Q: The target is large ribosomal subunit protein uL22: METKAKLKYARISPRKVRRVTDVIKGKKAGDAMINLEFLPHRGSKIVAKILKSAMANAEQKKVADPESMKVSGVFVDQGPTMKRMKPRAMGRADTIRKRSSHITVILEE

The starting nanobody, numbered sequentially along its chain, is: QVQLVETGGGLVQPGGSLRLSCTASGFTSSFNLMTWYRQAPGKQRELVAVITRRGGSPNYTDSVRGRFTISRDNTKNMVYLQMNSLKPEDTAVYYCNVLLHESWGQGTQVTVSS

Co-folded model of the target and the binder:
Amino acid sequence: METKAKLKYARISPRKVRRVTDVIKGKKAGDAMINLEFLPHRGSKIVAKILKSAMANAEQKKVADPESMKVSGVFVDQGPTMKRMKPRAMGRADTIRKRSSHITVILEE
Amino acid sequence: QVQLVETGGGLVQPGGSLRLSCTASGFTSSFNLMTWYRQAPGKQRELVAVITRRGGSPNYTDSVRGRFTISRDNTKNMVYLQMNSLKPEDTAVYYCNVLLHESWGQGTQVTVSS
């Protein structure tokens, strides 16, 4: 049995998300949730919400113990980059890039 | 509606013990990972302990490892924190929560002093 959850357009860069992906791949879903709670990164909170969604999907498919499923895949793809203008003194404007990510978490029994 | 009620706090001497209890209700998922946090005056709330639904993978912050034990009773929707060998630095308001839930109960005060 395989279940997954995906978040598109997460307002965080792929590099920041990938900092946390190694912590959870290959672990039981319950242990991965615990490890993410101990990490002080904004990306860990985002990934934890996706992982919780994947476990909820497993529950809907009648998996008796979603916490015991293995995190078999975590994929981070680059999403769109939005450009923003930040006003500066003397009429000048800077371009600020707001990167985004598409994040997929896959659970297997 | 999610409800979180913490009890069991009190005043205790250094080296003493307390058992905190938490009732957590109103959650719709069967895989509720339960946590204890604490907040000392002037400090940020910090994670103390976490337990999975099946109770097989408890984890603790380093400062309490070996002294505190988290446990749960799923038939009663109760989570416990047994606190042994208490130290003055354990003084804080203790909160239970479900992992990733953003609302908090009132907490229960634990004070460790002579």

A: All structures and binding outcomes here are computed predictions, not experimental measurements.

Q: The first step is L33P in CDR1, where the binder's leucine rests against target Met33. What happens?

A: It comes out behind in the prediction. Pro33 has no stable contact with the target, and binder Phe31 loses target Glu67, although binder Thr52 picks up target Ile34. Proline probably cannot cover the nonpolar surface that leucine reaches.

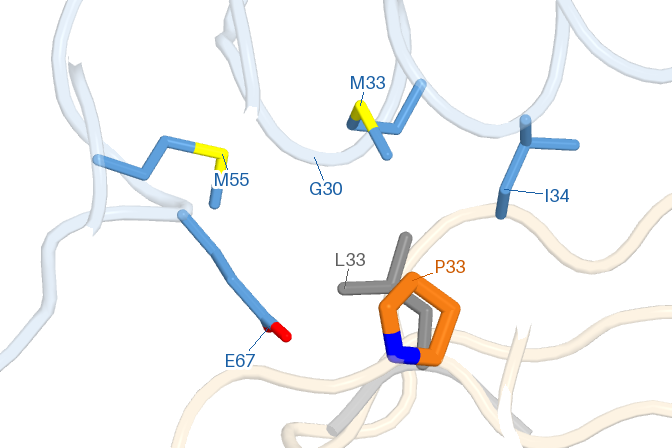
L33P is shown near target Met33 and Ile34, with the old side chain gray, the new one orange and target residues blue. In every panel, a dashed line is a polar contact in that particular model; the text follows the consensus of the predictions, so the two can differ.

Q: What about L33R, replacing that same leucine beside target Met33?

A: That is a large predicted loss, and the model finds no convincing placement for the binder. A long, charged side chain may be hard to accommodate on this nonpolar patch. Leu33 stays.

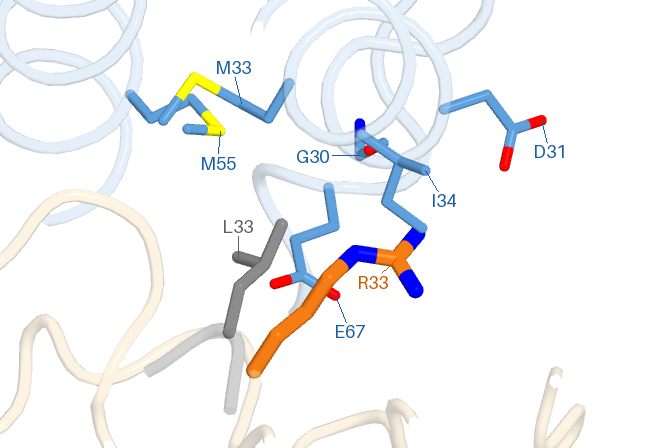
L33R is shown with target Met33, Ile34 and Met55.

Q: In CDR2, binder Arg53 hydrogen-bonds to target Glu67 through its backbone. How does R53S fare?

A: It comes out ahead in the prediction and is carried forward. Ser53 keeps the backbone bond and adds a side-chain hydrogen bond to Glu67. Its short hydroxyl seems better placed to meet the carboxylate than arginine's distant charged tip.

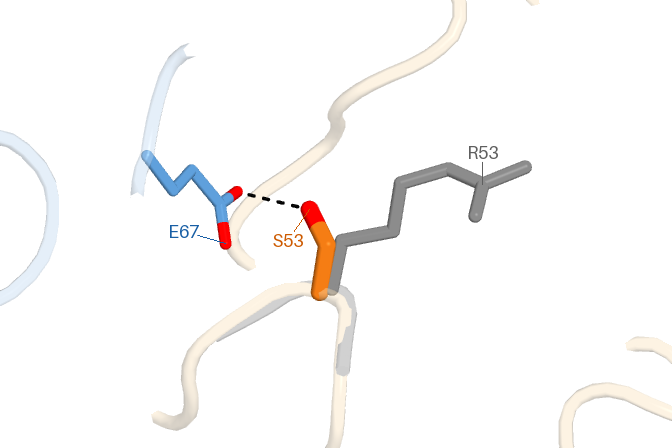
R53S is shown beside target Glu67.

Q: Binder Pro58, also in CDR2, makes no lasting contact with the target. What does P58T do?

A: It brings a predicted gain and joins the best design so far. Thr58 only grazes target Ile34, while binder Arg54 gains a hydrogen bond to the backbone of target Ala64. The benefit may be indirect, with the loop settling differently once proline is gone.

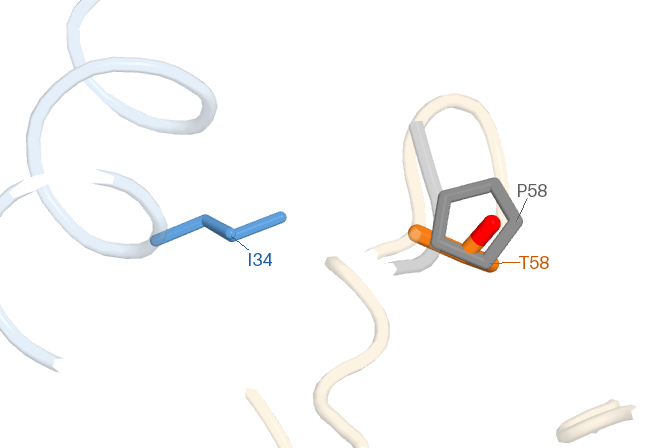
P58T is shown near target Ile34.

Q: Its CDR2 neighbor Asn59 lies against target Ile34 and Phe38. And N59F?

A: The design is much less likely to bind, by the model. Phe59 touches the same pair, but binder Val50 loses target Phe38 and binder Leu100 loses target Lys49. Although a ring suits nonpolar partners chemically, its bulk may disturb the surrounding fit.

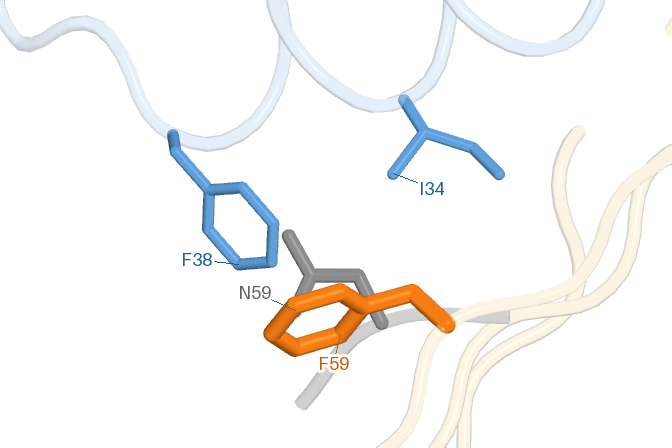
N59F is shown with target Ile34 and Phe38.

Q: The next step pairs R54S in CDR2 with L99Q in CDR3. Arg54 bonds to the backbone of target Ala64 and leans on Asp65, while Leu99 sits against target Met33 and Glu37. What is the result?

A: This is expected to be a stronger binder, and both mutations are kept. Ser54 hydrogen-bonds to target Glu67 through backbone and side chain, while binder Ser53 gives up its side-chain bond there. Gln99 bonds to target Glu37 and the backbone of Met33. Binder Ser29 and Asn32 also gain bonds to target Lys52, and binder Val50 reaches Glu37. Well-placed polar groups probably help, but neither mutation can take the credit alone.

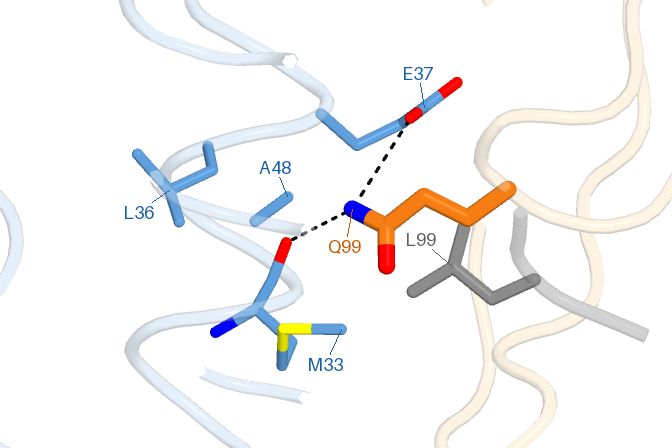
L99Q is shown with target Met33, Leu36 and Glu37.

Q: Now S29E in CDR1 comes with N59W. Ser29 bonds to target Lys52, and Asn59 contacts target Ile34 and Phe38. How do they do?

A: They fall far behind in the prediction. Glu29 forms a salt bridge with Lys52, binder Glu102 forms another with target Lys45, and Trp59 retains both neighbors. However, binder Ser30 loses its bond to target Glu59, and binder Val50 loses target Glu37 and Phe38. Bulk at 59 is a plausible cause, given N59F, though this step does not isolate it.

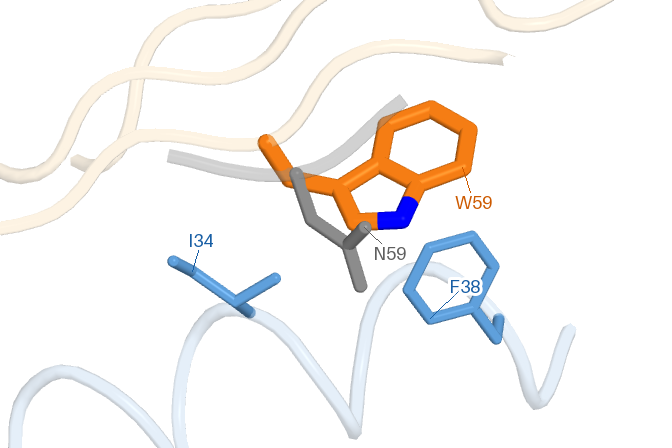
N59W is shown against target Ile34 and Phe38.

Q: Binder Ser54 holds target Glu67 through backbone and side chain. Does S54T change anything?

A: The prediction is essentially level, so serine stays. Thr54 makes the same bonds, suggesting that the hydroxyl matters and an extra methyl is tolerated. Target Lys52 trades its bond with binder Asn32 for contacts with binder Phe31.

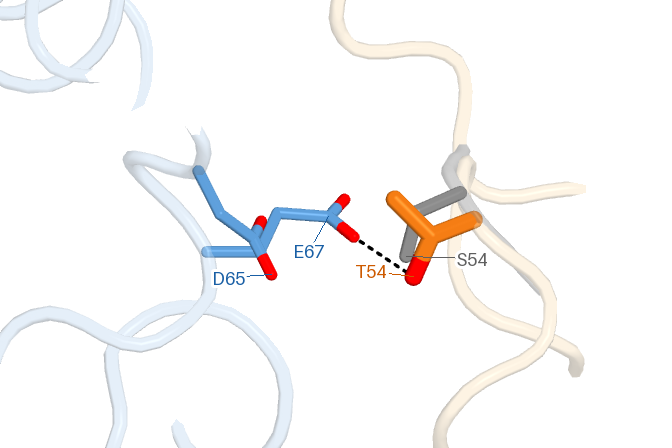
S54T is shown with target Asp65 and Glu67.

Q: What of the same swap in CDR1, S29T, where serine bonds to target Lys52?

A: There is no clear predicted gain or loss, and Ser29 remains. Thr29 preserves the bond, presumably because it too offers the lysine a hydroxyl.

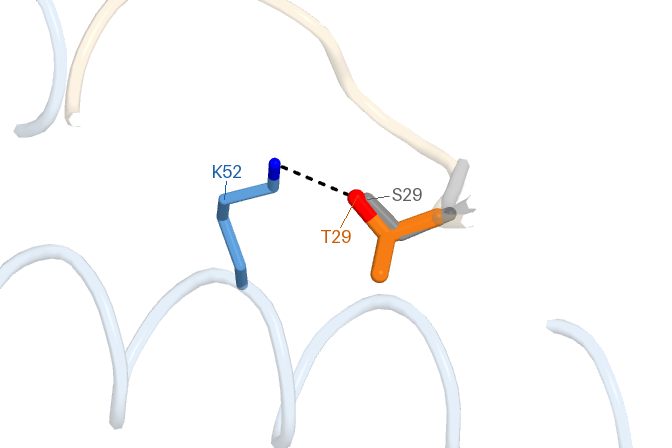
S29T is shown beside target Lys52.

Q: In CDR3, Gln99 bonds to target Glu37 and the Met33 backbone, and Leu100 lies along target Lys45, Ala48 and Lys49. What follows from Q99R with L100F?

A: A much weaker binder is expected. Arg99 makes a salt bridge with Glu37 but lacks the bond to Met33, while Phe100 keeps leucine's partners. Binder Thr35 and Val50 both lose Glu37, though binder Leu33 gains it. Arginine may upset the packing around that glutamate, but the phenylalanine could also contribute.

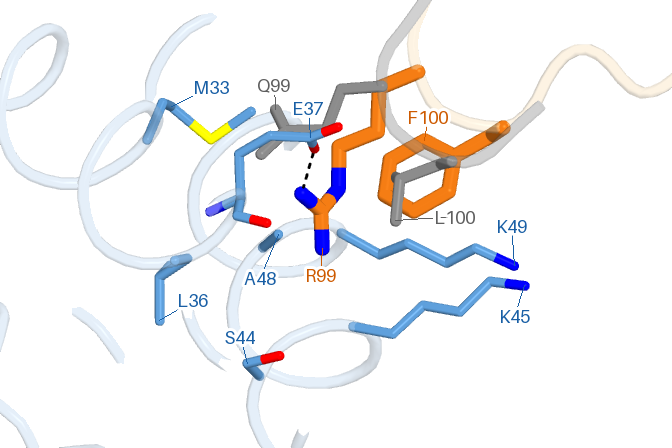
Q99R and L100F are shown with target Met33, Glu37, Lys45, Ala48 and Lys49.

Q: Binder Asn32 in CDR1 hydrogen-bonds to target Lys52. How does N32I compare?

A: It is a predicted loss. Ile32 finds no steady partner, and binder Ser29 also loses its bond to Lys52. Isoleucine's side chain cannot accept a hydrogen bond, and the packing gained by binder Leu33 and Gln99 apparently does not compensate.

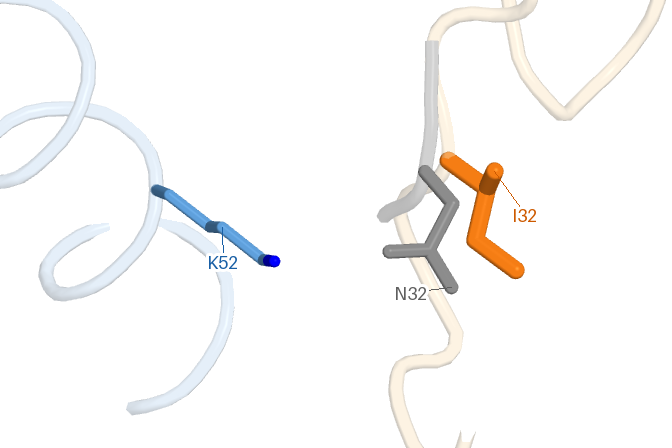
N32I is shown near target Lys52.

Q: Suppose S29A and L100I come together, changing the serine bonded to target Lys52 and the leucine on target Lys45, Ala48 and Lys49?

A: By the model, binding becomes far less likely. Neither new residue keeps a stable hold on the target. Binder Ser30 also loses its bond to target Glu59, and binder Gln99 its bond to target Met33. Alanine lacks the hydroxyl, and isoleucine's branch near the backbone may fit poorly against the helix, but their effects cannot be separated.

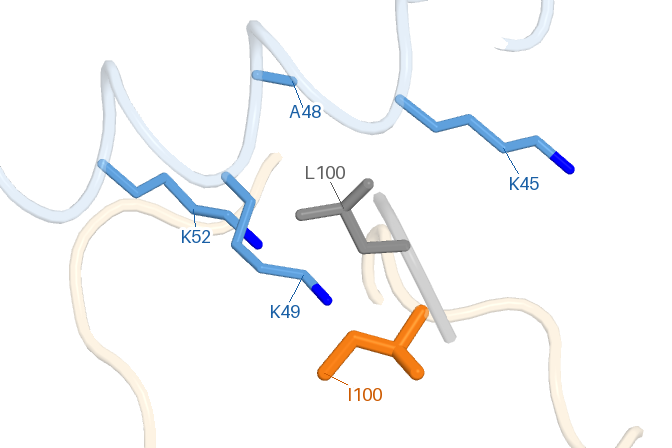
L100I is shown with target Lys45, Ala48 and Lys49.

Q: And L100Y alone, at that same contact with target Lys45, Ala48 and Lys49?

A: It comes out about even in the prediction, so leucine is retained. Tyr100 lies against target Ser44, Lys45 and Ala48 and bonds to the backbone of Leu36. Binder Glu102 gains a salt bridge with Lys45, while binder Ser30 loses target Glu59. The gains and losses may simply cancel.

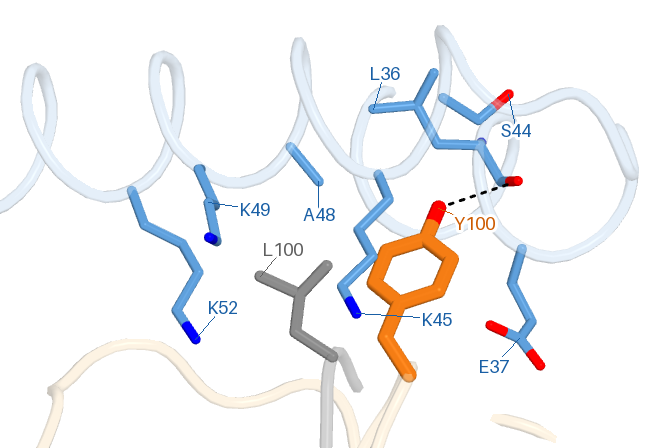
L100Y is shown with target Leu36, Ser44, Lys45 and Ala48.

Q: Binder Thr35 in CDR1 rests on target Glu37. What does T35S do?

A: Predicted binding hardly moves, and Thr35 stays. Ser35 only brushes Glu37, while binder Leu33 now touches it. Threonine's methyl group seems dispensable.

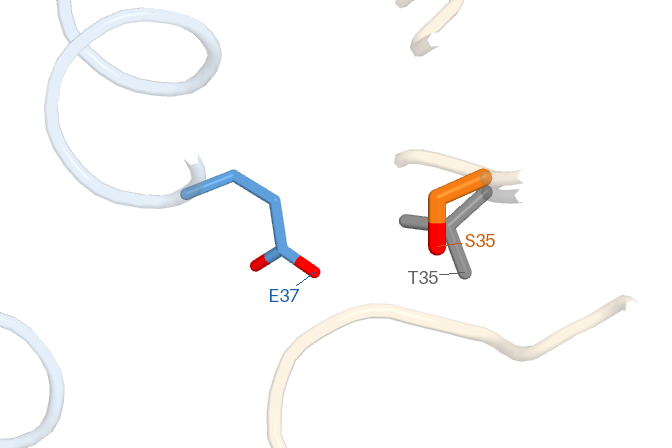
T35S is shown beside target Glu37.

Q: Still in CDR1, Asn32 bonds to target Lys52, and Leu33 covers target Met33 and Ile34. What about N32S plus L33Y?

A: The predicted loss is large. The binder shifts on the target, with Ser32 just skimming target Glu67 and Tyr33 touching Met33 and Glu67, its backbone bonded to the latter. Binder Ser29 loses Lys52, and binder Phe31 loses target Ala56 and Pro66. The larger ring may push the loop out of place, though either mutation could be responsible.

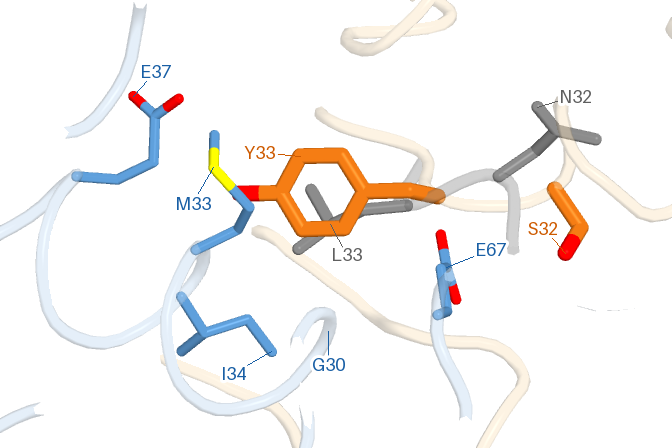
L33Y and N32S are shown with target Met33, Ile34 and Glu67, with the old binder laid onto the new pose.

Q: Back in CDR2, how does S54W fare, given serine's hydrogen bonds to target Glu67?

A: It is expected to be a weaker binder. Trp54 rests against Glu67 without either bond, although binder Thr52 gains one. Binder Ser29 and Asn32 lose target Lys52, and binder Leu33 loses target Met33. Together with S54T, this suggests a preference for a small hydroxyl side chain.

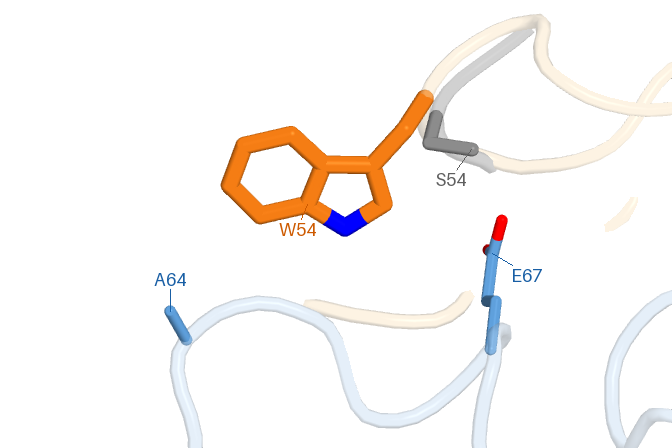
S54W is shown with target Ala64 and Glu67.

Q: Next are S29I and N59Y, replacing the serine at target Lys52 and the asparagine at target Ile34 and Phe38. Where does that land?

A: Far behind in the prediction. The model gives no reliable pose, so there are no contacts to explain it. The result is consistent with the other aromatic residues at 59, but losing the hydroxyl at 29 may matter too.

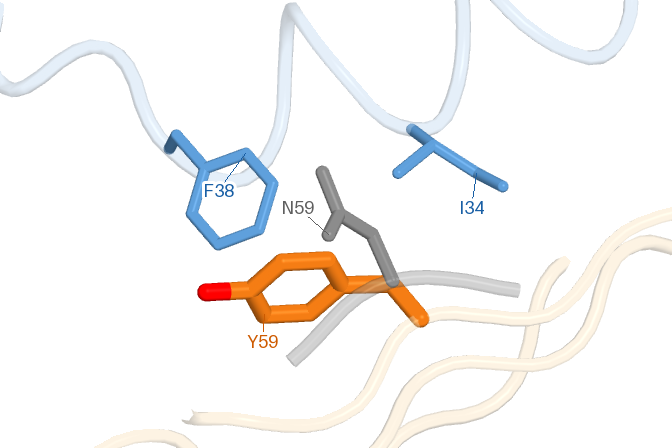
N59Y is shown with target Ile34 and Phe38.

Q: What if those two residues, with the same starting contacts, change by S29M and N59D?

A: That design is also much less likely to bind, by the model. Met29 has no persistent contact, while Asp59 still touches target Ile34 and Phe38. Binder Ser30 loses target Glu59, and binder Phe31 loses target Met55 and Ala56. Aspartate is about the size of asparagine, so bulk at 59 cannot explain this. A charge against nonpolar residues, a loosened CDR1, or both might.

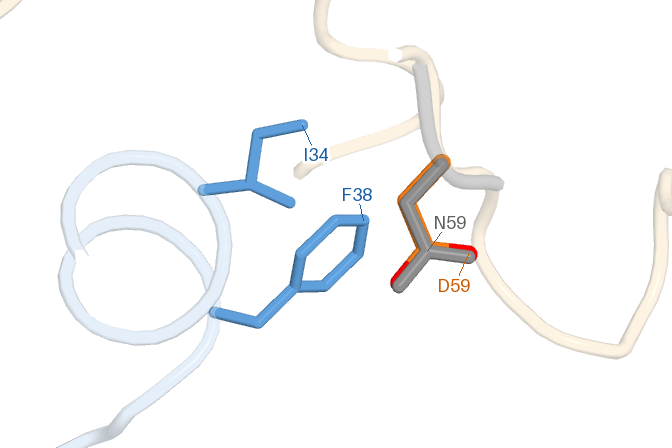
N59D is shown against target Ile34 and Phe38.

Q: How about L100H in CDR3, where leucine contacts target Lys45, Ala48 and Lys49?

A: The model predicts a loss. His100 bonds to target Glu37 and keeps Lys45, but leaves Ala48 and Lys49. Binder Ser29 and Ser30 lose their hydrogen bonds, and binder Thr35 loses Glu37. Histidine probably covers this stretch of helix less well than leucine or tyrosine.

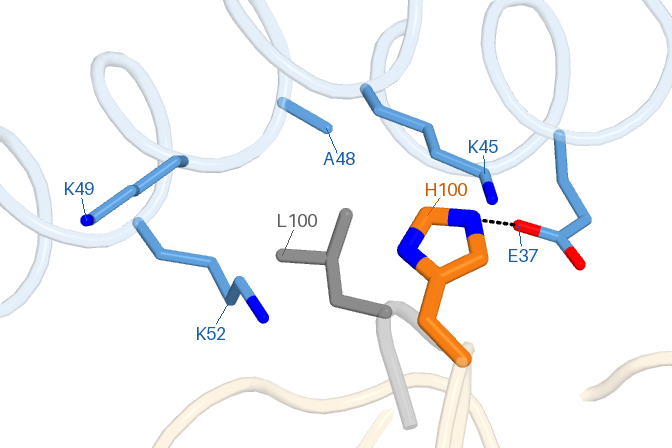
L100H is shown with target Glu37, Lys45, Ala48 and Lys49.

Q: Which design is best overall?

A: The one carrying R53S, R54S, P58T and L99Q. It comes out far ahead of the start in the prediction, with a confidently modelled interface. Its sequence is: QVQLVETGGGLVQPGGSLRLSCTASGFTSSFNLMTWYRQAPGKQRELVAVITSSGGSTNYTDSVRGRFTISRDNTKNMVYLQMNSLKPEDTAVYYCNVQLHESWGQGTQVTVSS

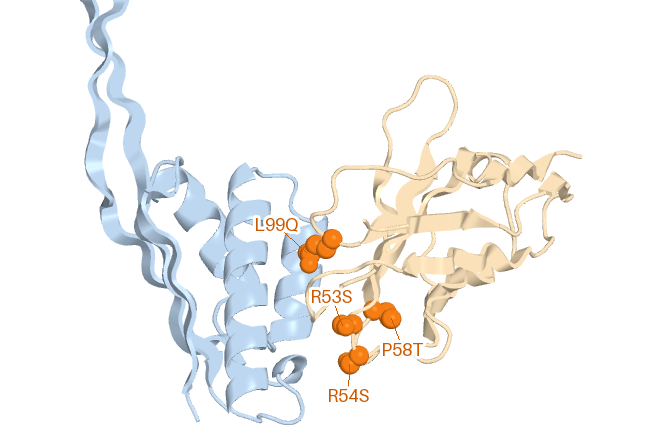
The whole final complex is shown with the target pale blue, the binder pale orange and the side chains that differ from the start as orange spheres.

Q: What does this target want from a binder?

A: The predictions favor neutral hydrogen-bonding groups facing the target's charged residues. Target Glu67 is met by the backbone of binder Ser53 and by serine or threonine at 54, and target Glu37 by binder Gln99 and framework Tyr37. Target Lys52 pairs with binder Asn32 and a small hydroxyl residue at 29, while binder Ser30 and Ser57 bond to target Glu59 and Asp31, respectively. Threonine is favored over proline at binder position 58, perhaps for the loop's shape.

On nonpolar surfaces, the predictions favor a close fit: binder Leu33 on target Met33 and Ile34, compact, uncharged Asn59 on target Ile34 and Phe38, and leucine or tyrosine at 100 near target Ala48. Binder Phe31, Leu47 and Val50 also supply modelled packing, though no step varies them.

They disfavor proline or arginine at binder position 33, isoleucine at 32, tryptophan at 54, phenylalanine at 59 and histidine at 100. Other aromatics or aspartate at 59, tyrosine at 33, arginine at 99 and isoleucine at 100 are suspect too, but appear only in paired mutations. A new salt bridge is no guarantee of a predicted gain when contacts around it are lost.